# Fitting a nanobody to the loops of an archaeal RidA protein

A surface made mostly of loops poses a mixed chemical problem. Greasy side chains lie beside exposed backbone groups, and a binder that displaces water there must make up for the hydrogen bonds it breaks. The target here, a RidA family protein from Archaea, presented such a site.

Target sequence: MKKEAVKTGPAPLGLPFSPAVRFGELLFVSGQGPIDKSGKVILGDITTQTKATLENLKRILEAAGSNMDCVLQTTVYLRDLAEYSGMNEAYSSFFHDPKPARTTVQAGNLLFGMKVEVQGIAYVPEKQKQ

Starting nanobody: EVQLVESGGGVVQPGGSLRLSCAASGFTLRDYAMAWYRQAAGIERELIASIFDEDFINYVDSVKGRFTISRDNSENTMYLQMNSLRAEDTGLYYCARVNINYGSPGYWGQGTLVTVSS

This is the structural model for those sequences.
């Protein structure tokens, strides 16, 4: 059994990371930021940025044959922990029970001045996707 | 309309220097991750340098210390300063706009040719 990168767009890539890596049933998703489909950083408040970030997580999971209900763990990086409640408000609408395990921490800096970044670990359903 | 136009390619002797420019129109360059790729004859395009913002610049080992990526947001232009050029640097150089969540270019320029003749 060996790890495989998830294909999320046309080649060539060449960046020093994969958007997601699958190993067996497990799927490891690189940190997602509030970036639209064109690749533009989405400016806005924490609610707007959290929604955009989790929509990106959802898209990568679905490209890998997974979905948001298969998320086991998230790690949430906030530029400022004072925005924790606003992040939670947007975050809560993306997950059903049982909710994924979660860590939330303040980051020293995020690319492009983003307010939030989310990394995820999920499983890929077997047999049901045949 | 999104456009990327590379310029500054040419013929140069080994050890020489060139500065490539990538003029962007139809979007604000600083809102996006940008990269330079090169394509030698008969091989796939390869990433050589990327800039996410001024604190997050990456180079592949083969160009590190010789090439410098930068951008001028007031001119909406990205640059690649290429020093100590070698024959193996010969190729078609492309600038690209990259979606960092997917790690892939969405838009390319037409390319500018760099020839290092020994």
């Amino acid at each position: 059994m060996k790890k495989e990168a998830v294909k999320t767009g046309p080649a060539p890539l060449g960046l020093p990371f994969s958007p997601a890596v699958r190993f067996g049933e497990l799927l490891f998703v690189s940190g997602q930021g509030p970036i639209d489909k064109s690749g533009k950083v989405i400016l806005g408040d924490i609610t707007t940025q959290t929604k955009a970030t989790l929509e990106n997580l959802k898209r990568i999971l679905e490209a890998a044959g997974s979905n948001m209900d298969c998320v086991l763990q998230t790690t949430v990086y906030l530029r400022d922990l004072a925005e924790y409640s606003g992040m939670n408000e947007a975050y809560s609408s993306f997950f059903h029970d049982p909710k994924p395990a979660r860590t939330t921490v303040q980051a020293g800096n995020l690319l492009f001045g983003m307010k939030v970044e989310v990394q995820g670990i999920a499983y890929v359903p077997e047999k049901q996707k045949q | 309309e999104v456009q990327l136009v590379e310029s500054g390619g040419g013929v140069v002797q080994p050890g020489g220097s060139l500065r490539l420019s990538c003029a962007a129109s139809g979007f604000t360059l600083r809102d996006y991750a940008m990269a330079w790729y090169r394509q030698a004859a008969g091989i796939e395009r390869e990433l050589i340098a990327s800039i996410f913002d001024e604190d997050f610049i990456n180079y592949v080992d083969s160009v590190k210390g010789r090439f410098t990526i930068s951008r001028d947001n007031s001119e909406n232009t990205m640059y690649l300063q290429m020093n100590s050029l070698r024959a193996e640097d010969t190729g078609l150089y492309y600038c690209a706009r990259v979606n960092i969540n997917y790690g892939s270019p969405g838009y390319w320029g037409q390319g500018t040719l760099v020839t290092v003749s020994s």

All structures and changes in binding were computed predictions, with nothing measured at the bench. Each variant was built on and compared with the best design so far, called the reference. Numbering runs sequentially along each chain rather than following an antibody scheme.

## Across the three binding loops

Variant 1 combined A33L+F52L+F56Y+G103Y. In the binder's second binding loop, CDR2, Phe52 rested against target Leu15, Leu111 and Phe112, and Phe56 against Leu111. Binder Ala33 and Gly103 only grazed the target. Predicted affinity was lower, and no reliable pose emerged. Shrinking Phe52 may have cost hydrophobic contact, but the four mutations could not be judged separately.

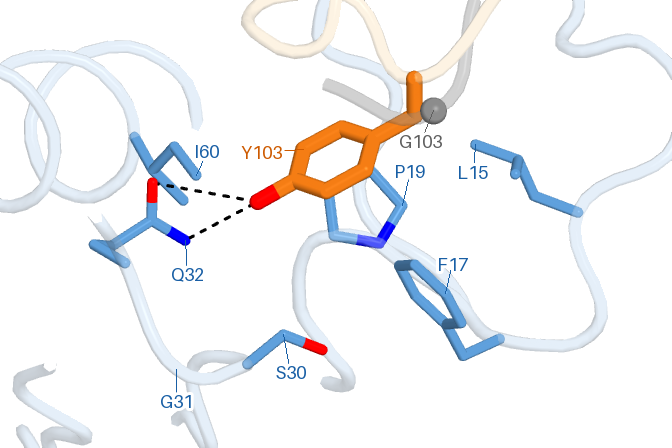
G103Y is shown near target Leu15, Phe17 and Pro19, with the old side chain gray, the new one orange and target residues blue. Each close-up shows one of several predicted models, with close polar atoms joined by dashes; the discussion ignores those that don't recur across predictions.

Variant 2, N99E+N101S, changed two CDR3 asparagines. Asn99 had hydrogen-bonded to the backbone of target Asp36 and Lys37, and Asn101 to target Gln32 and the Gly33 backbone. The result was a predicted loss, without a trustworthy placement. Asparagine can donate hydrogen bonds to backbone carbonyls, whereas glutamate cannot and serine has less reach, which may explain it.

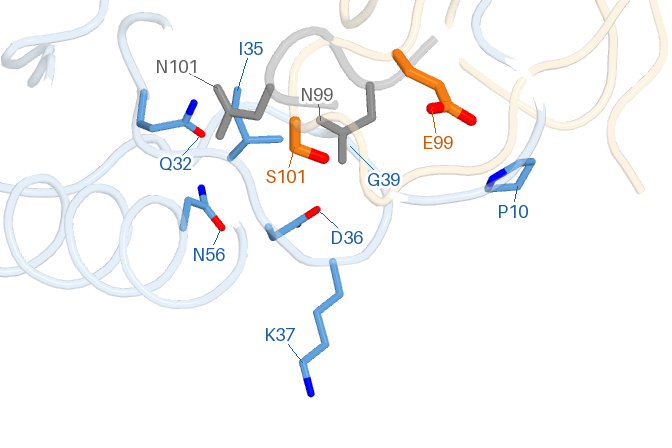
N99E and N101S are shown with target Gln32, Ile35, Asp36 and Lys37.

Variant 3 carried D31R+Y32R+N58I+G103F. In CDR1, Asp31 and Tyr32 both lay against target Lys40 and hydrogen-bonded to target Val41 and Ser38, respectively; binder Asn58 and Gly103 made little contact. The modelled interface deteriorated, leaving the pose uncertain. Repulsion between two new arginines and the target lysine was one plausible cause.

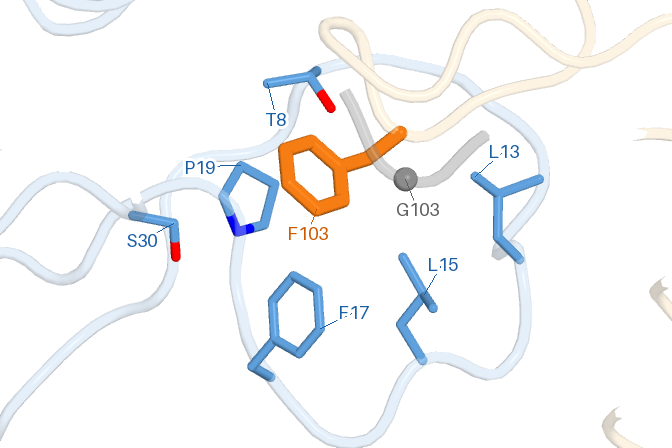
G103F is shown among target Thr8, Leu13, Phe17 and Pro19.

Variant 4, D31L+N99S+G103F+S104G, altered the binder's contact with target Lys40, its Asn99 hydrogen bonds and two lightly engaged CDR3 positions. Predicted affinity was essentially unchanged, so the start remained the reference. Leu31 kept the old contacts, Ser99 lost the hydrogen bonds, and Phe103 met target Thr8 and Arg59. Gains and losses may have cancelled.

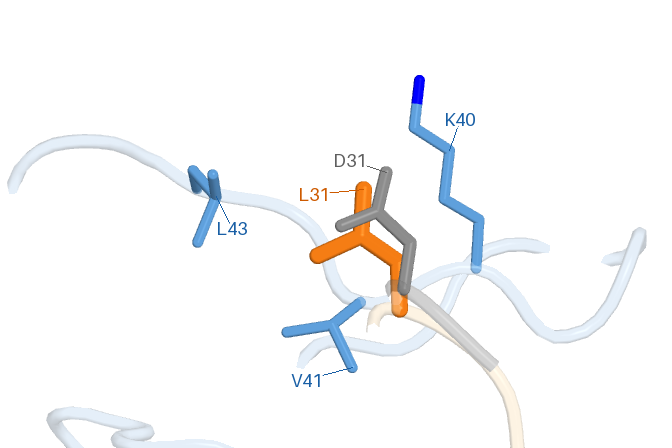
D31L is shown beside target Lys40, Val41 and Leu43.

Variant 5 paired D53S+V98T. Binder Asp53 had hydrogen-bonded to the backbone of target Phe112, while Val98 brushed target Leu15 and Gly39. A large predicted loss followed, with no dependable pose. Serine may have been too short to replace the aspartate, although the added polarity at position 98 could also have mattered.

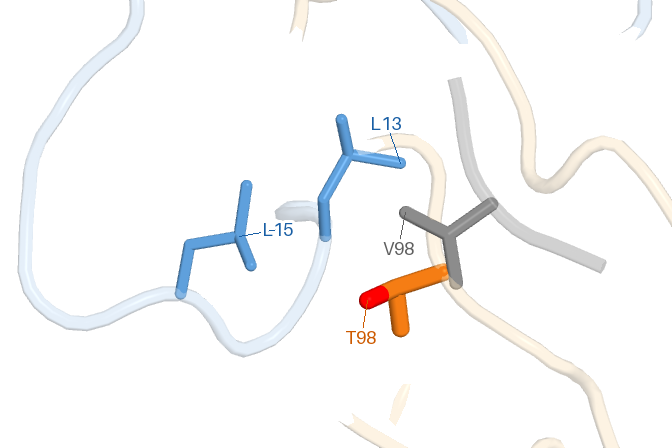
V98T is shown near target Leu13 and Leu15.

Variant 6 introduced S50W+F52W+R97L+P105W. Binder Phe52 occupied its hydrophobic patch, Arg97 bonded to the target Ser38 backbone, and Ser50 and Pro105 made glancing contacts. The modelled interface held about level, and the mutations were not kept. Trp50 covered target Leu15 and Pro16, Trp52 met Phe17, Leu111 and Phe112, and Trp105 met Pro10. This packing perhaps only offset the lost Arg97 bond.

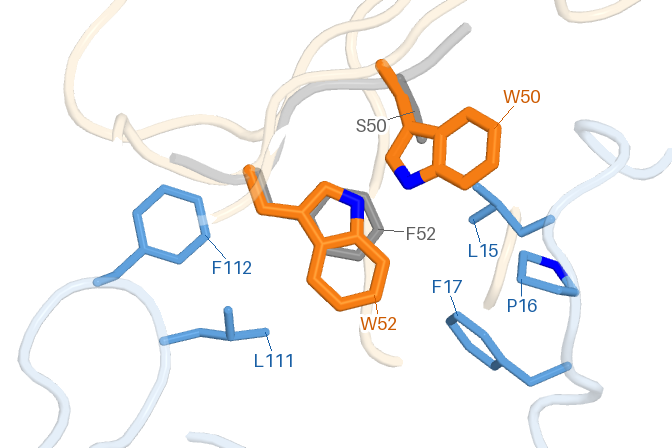
S50W and F52W are shown with target Leu15, Pro16, Phe17, Leu111 and Phe112.

Variant 7 was S50D+D53S+F56W+N101F. Binder Ser50 had skimmed target Leu15 and Phe56 had leaned on Leu111, while Asp53 and Asn101 bonded to the target backbone. Predicted affinity was much lower, and the binder could not be placed reliably. Replacing hydrogen-bonding residues in two loops at once was a likely contributor.

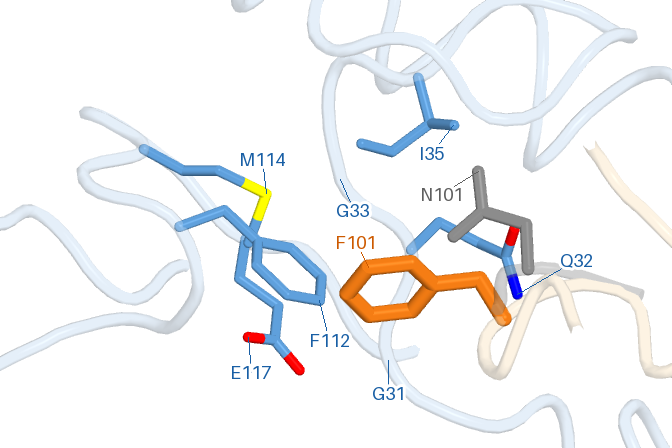
N101F is shown near target Gln32, Gly33 and Ile35.

## Along the target loop from Ile35 to Leu43

Variant 8 made D31L alone, where the aspartate had touched target Lys40 and shared a backbone-to-backbone hydrogen bond with target Val41. This gave a predicted gain and became the reference. Leu31 preserved both contacts and also reached target Leu43. The backbone bond needed no particular side chain, and leucine probably suited both Leu43 and the hydrocarbon stem of Lys40. A nearby lysine need not call for an acidic partner.

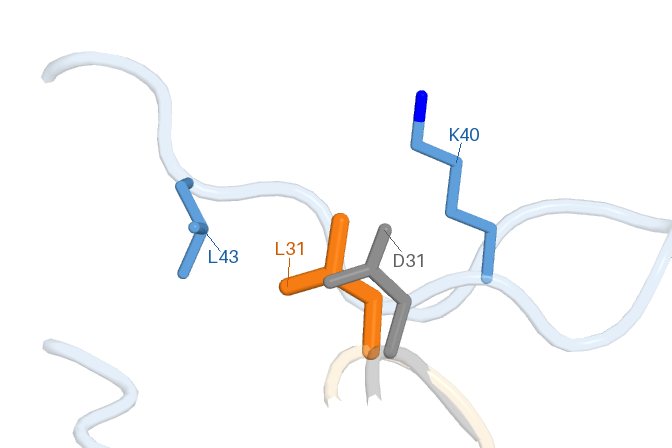
D31L is shown with target Lys40 and Leu43.

Variant 9 added I100L+G106D. Binder Ile100 had rested on target Ile35, and Gly106 had no consistent partner. The modelled interface improved, and both mutations were carried forward. Leu100 spanned target Ile35 and Phe112, while Asp106 just brushed Ser38. Binder Asn99 and Asn101 found new backbone partners in target Ser38 and Asp36, though some packing was lost. CDR3 may have settled more favorably, but neither mutation was tested alone.

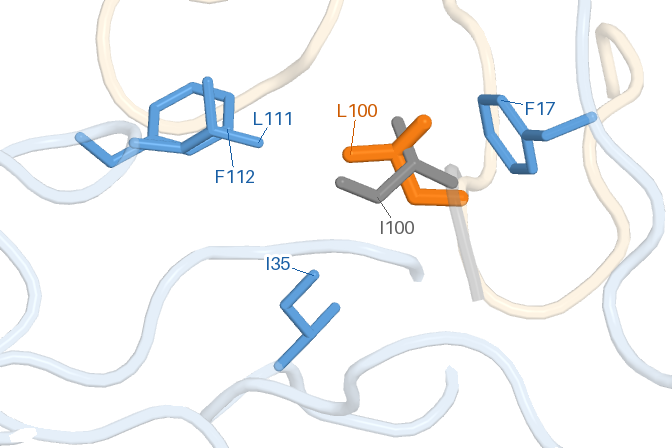
I100L is shown among target Phe17, Ile35, Leu111 and Phe112.

In variant 10, F56L+N99S replaced the binder ring lying on target Leu111 and the amide bonded to the backbone of target Lys37 and Ser38. It was expected to be a much weaker binder. No clear pose was available to show which change was responsible.

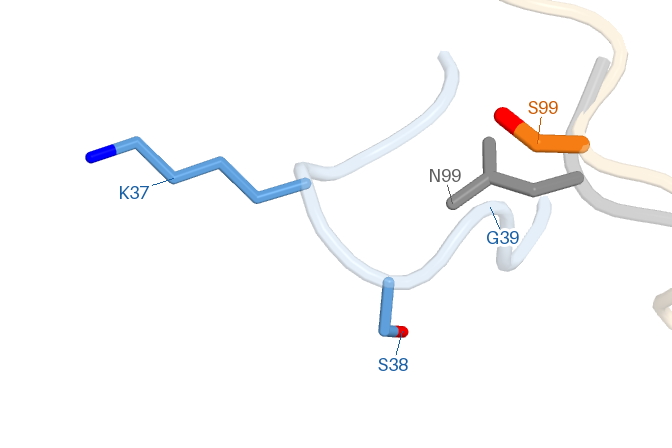
N99S is shown beside target Lys37, Ser38 and Gly39.

Variant 11 isolated N99S, changing the same partner of target Lys37 and Ser38. Predicted affinity fell sharply, and Ser99 made no persistent contact. Serine was probably too short to reach that backbone. The same mutation had been tolerated in variant 4, so its cost apparently depended on the surrounding changes.

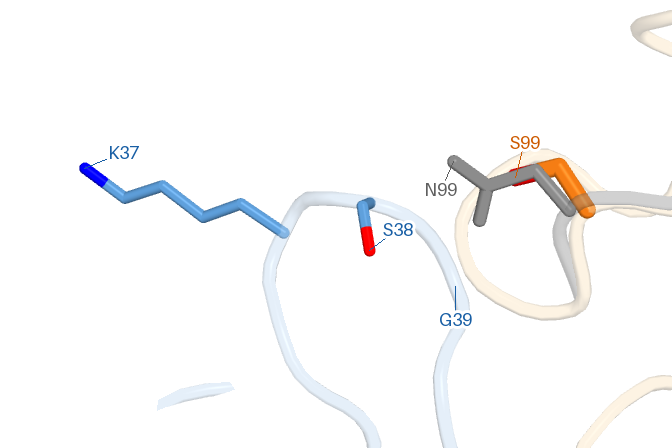
N99S is shown facing the target stretch from Lys37 to Gly39.

Variant 12 combined Y32N+N101P. Binder Tyr32 had bonded to target Ser38 and covered Gly39 and Lys40, while Asn101 bonded to the target Asp36 backbone. The predicted loss was large, and the pose was unresolved. Losing the ring may have contributed, as may proline, which restricts the backbone and has no hydrogen-bond donor.

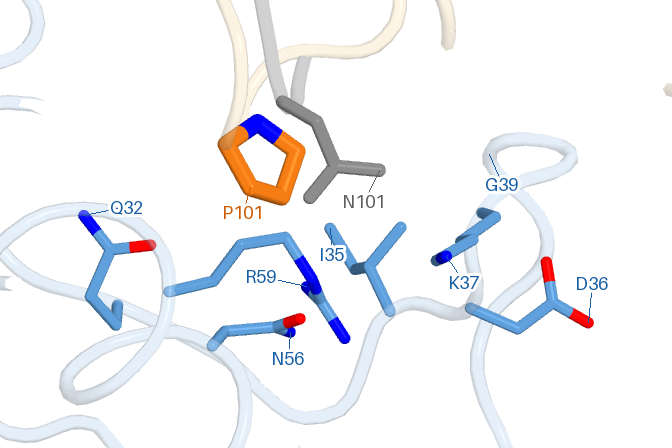
N101P is shown near target Ile35, Asp36, Asn56 and Arg59.

## Around target Phe112 and the Leu13 loop

Variant 13, D53Y, exchanged the binder aspartate bonded to the target Phe112 backbone for an aromatic residue. Predicted affinity was lower. Tyr53 lay against target Val41, Leu43 and Phe112, but the hydrogen bond disappeared and binder Phe52 left target Leu111. The new packing apparently did not repay those losses.

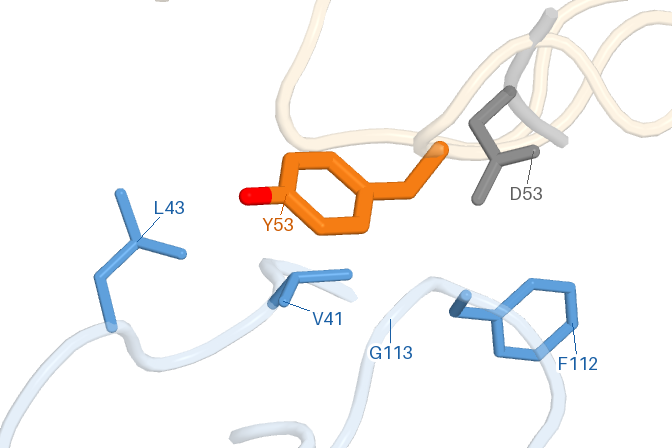
D53Y is shown with target Val41, Leu43 and Phe112, the old binder superimposed on the new pose.

Variant 14 brought L29F+N58Y+Y102R+G103L. Binder Leu29 and Asn58 had lacked stable contacts, Tyr102 lay on target Thr8 and Gly9, and Gly103 skimmed target Pro12, Leu13 and Leu15. It was expected to be a stronger binder and became the reference.

Tyr58 now covered target Leu15 and Pro16, and Leu103 nestled against target Leu13, Phe17 and Pro19. Arg102 bonded through its backbone to target Thr8, while Phe29 remained without a steady partner. Burying more of this greasy loop was the likeliest explanation, although no single mutation could be credited.

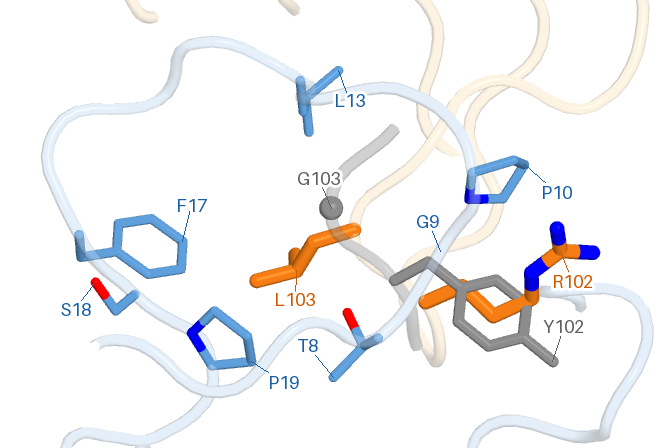
G103L and Y102R are shown with target Thr8, Leu13, Phe17 and Pro19.

Variant 15 made D53L, at an aspartate that now both touched target Phe112 and bonded to its backbone. The modelled interface deteriorated greatly. Leu53 kept the packing without the bond, and binder Phe52 and Tyr58 lost contact with target Leu111 and Leu15, respectively. Because leucine resembles aspartate in shape, the result suggested that the polar group mattered.

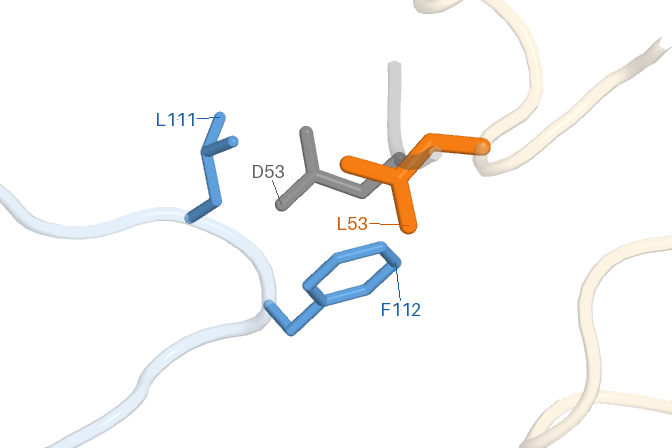
D53L is shown beside target Leu111 and Phe112.

Variant 16 was R30A+Y32H+D53I+L103V. Binder Arg30 had made only fleeting contact, Tyr32 and Asp53 bonded to target Ser38 and Phe112, and Leu103 sat against target Leu13, Phe17 and Pro19. A large predicted loss resulted. His32 and Val103 retained their predecessors' partners, whereas Ile53 touched Phe112 without a hydrogen bond. That pointed toward position 53, though packing also thinned elsewhere.

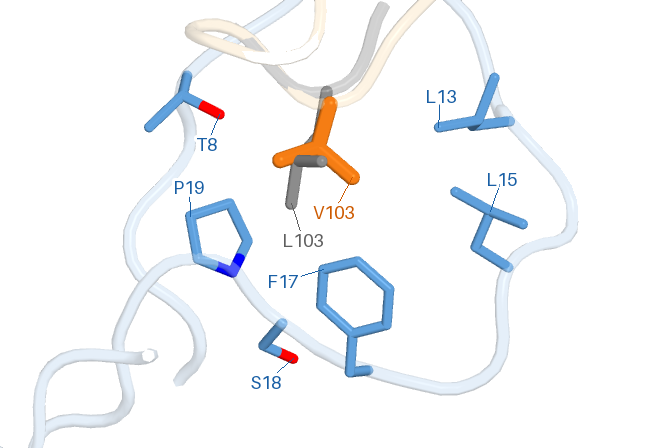
L103V is shown among target Leu13, Phe17 and Pro19.

Variant 17 carried F56Y+N101T+R102F+L103F. Binder Phe56 had touched target Leu110 and Leu111, and Asn101 bonded to target Ile35, Asp36, Asn56 and Arg59. Binder Arg102 held target Thr8, with Leu103 in its hydrophobic patch. Predicted affinity was far lower. Both new phenylalanines stayed engaged, but Tyr56 lost target Leu110 and Thr101 retained only target Asn56. The reduced polar network was a plausible, unisolated cause.

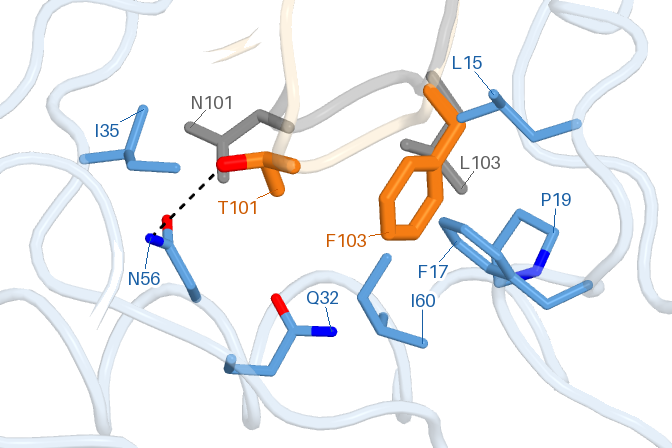
L103F and N101T are shown with target Phe17, Pro19, Ile35 and Asn56.

Variant 18, D53E, lengthened the binder side chain bonded to target Phe112 by one carbon while keeping its charge. The outcome was a predicted loss. Glu53 still bonded to that backbone but packed against target Leu111 instead of Phe112. The contacts did not clearly explain the loss; the longer, more flexible chain may have fitted less well.

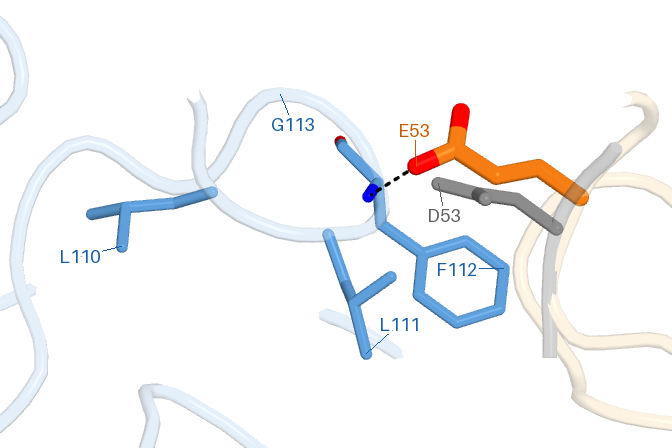
D53E is shown near target Leu110, Leu111, Phe112 and Gly113.

## The interface as a whole

The best design was variant 14, carrying L29F+D31L+N58Y+I100L+Y102R+G103L+G106D relative to the start. Its predicted affinity was far higher than that of the starting nanobody, and its interface was modelled with confidence.

Final sequence: EVQLVESGGGVVQPGGSLRLSCAASGFTFRLYAMAWYRQAAGIERELIASIFDEDFIYYVDSVKGRFTISRDNSENTMYLQMNSLRAEDTGLYYCARVNLNRLSPDYWGQGTLVTVSS

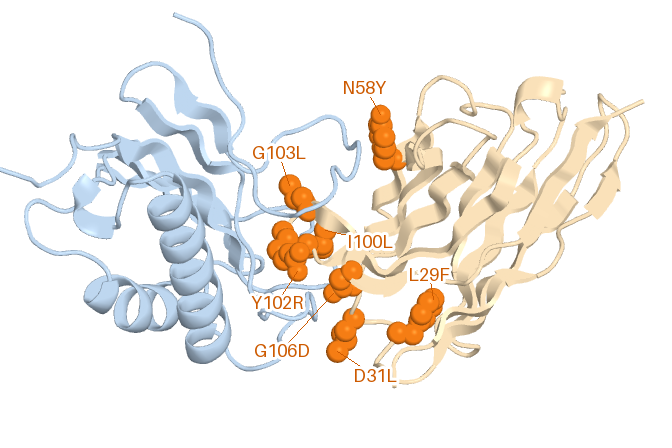
The final complex is shown with the target pale blue, the binder pale orange and side chains that differ from the start as orange spheres.

The predictions favored short polar side chains facing the target's exposed backbone. Binder Asp53, bonded to target Phe112, had the best support, since every replacement tried alone was a predicted loss. Asn99, bonded to target Lys37, was also supported by a single mutation. Binder Asn101 and Tyr32 looked worth preserving, although they were only ever changed alongside other residues.

Around these anchors, the predictions favored hydrophobic coverage. Binder Leu31 beside target Lys40 and Leu43 was the one isolated gain. Leu100 on target Ile35, Tyr58 on target Leu15 and Pro16, and Leu103 on target Leu13, Phe17 and Pro19 arrived in favorable combinations. Binder Phe52 and Phe56 covered the patch around target Leu111, while framework Tyr37 and Leu47 engaged target Leu13.

The predictions argued against trading a backbone hydrogen bond for greasy contact or changing an anchor's length. More tentatively, they disfavored arginines beside target Lys40, and added aromatic bulk brought no dependable benefit. They favored a binder that kept its aspartate and asparagines on the target backbone and placed nonpolar side chains where the target offered uncovered nonpolar surface.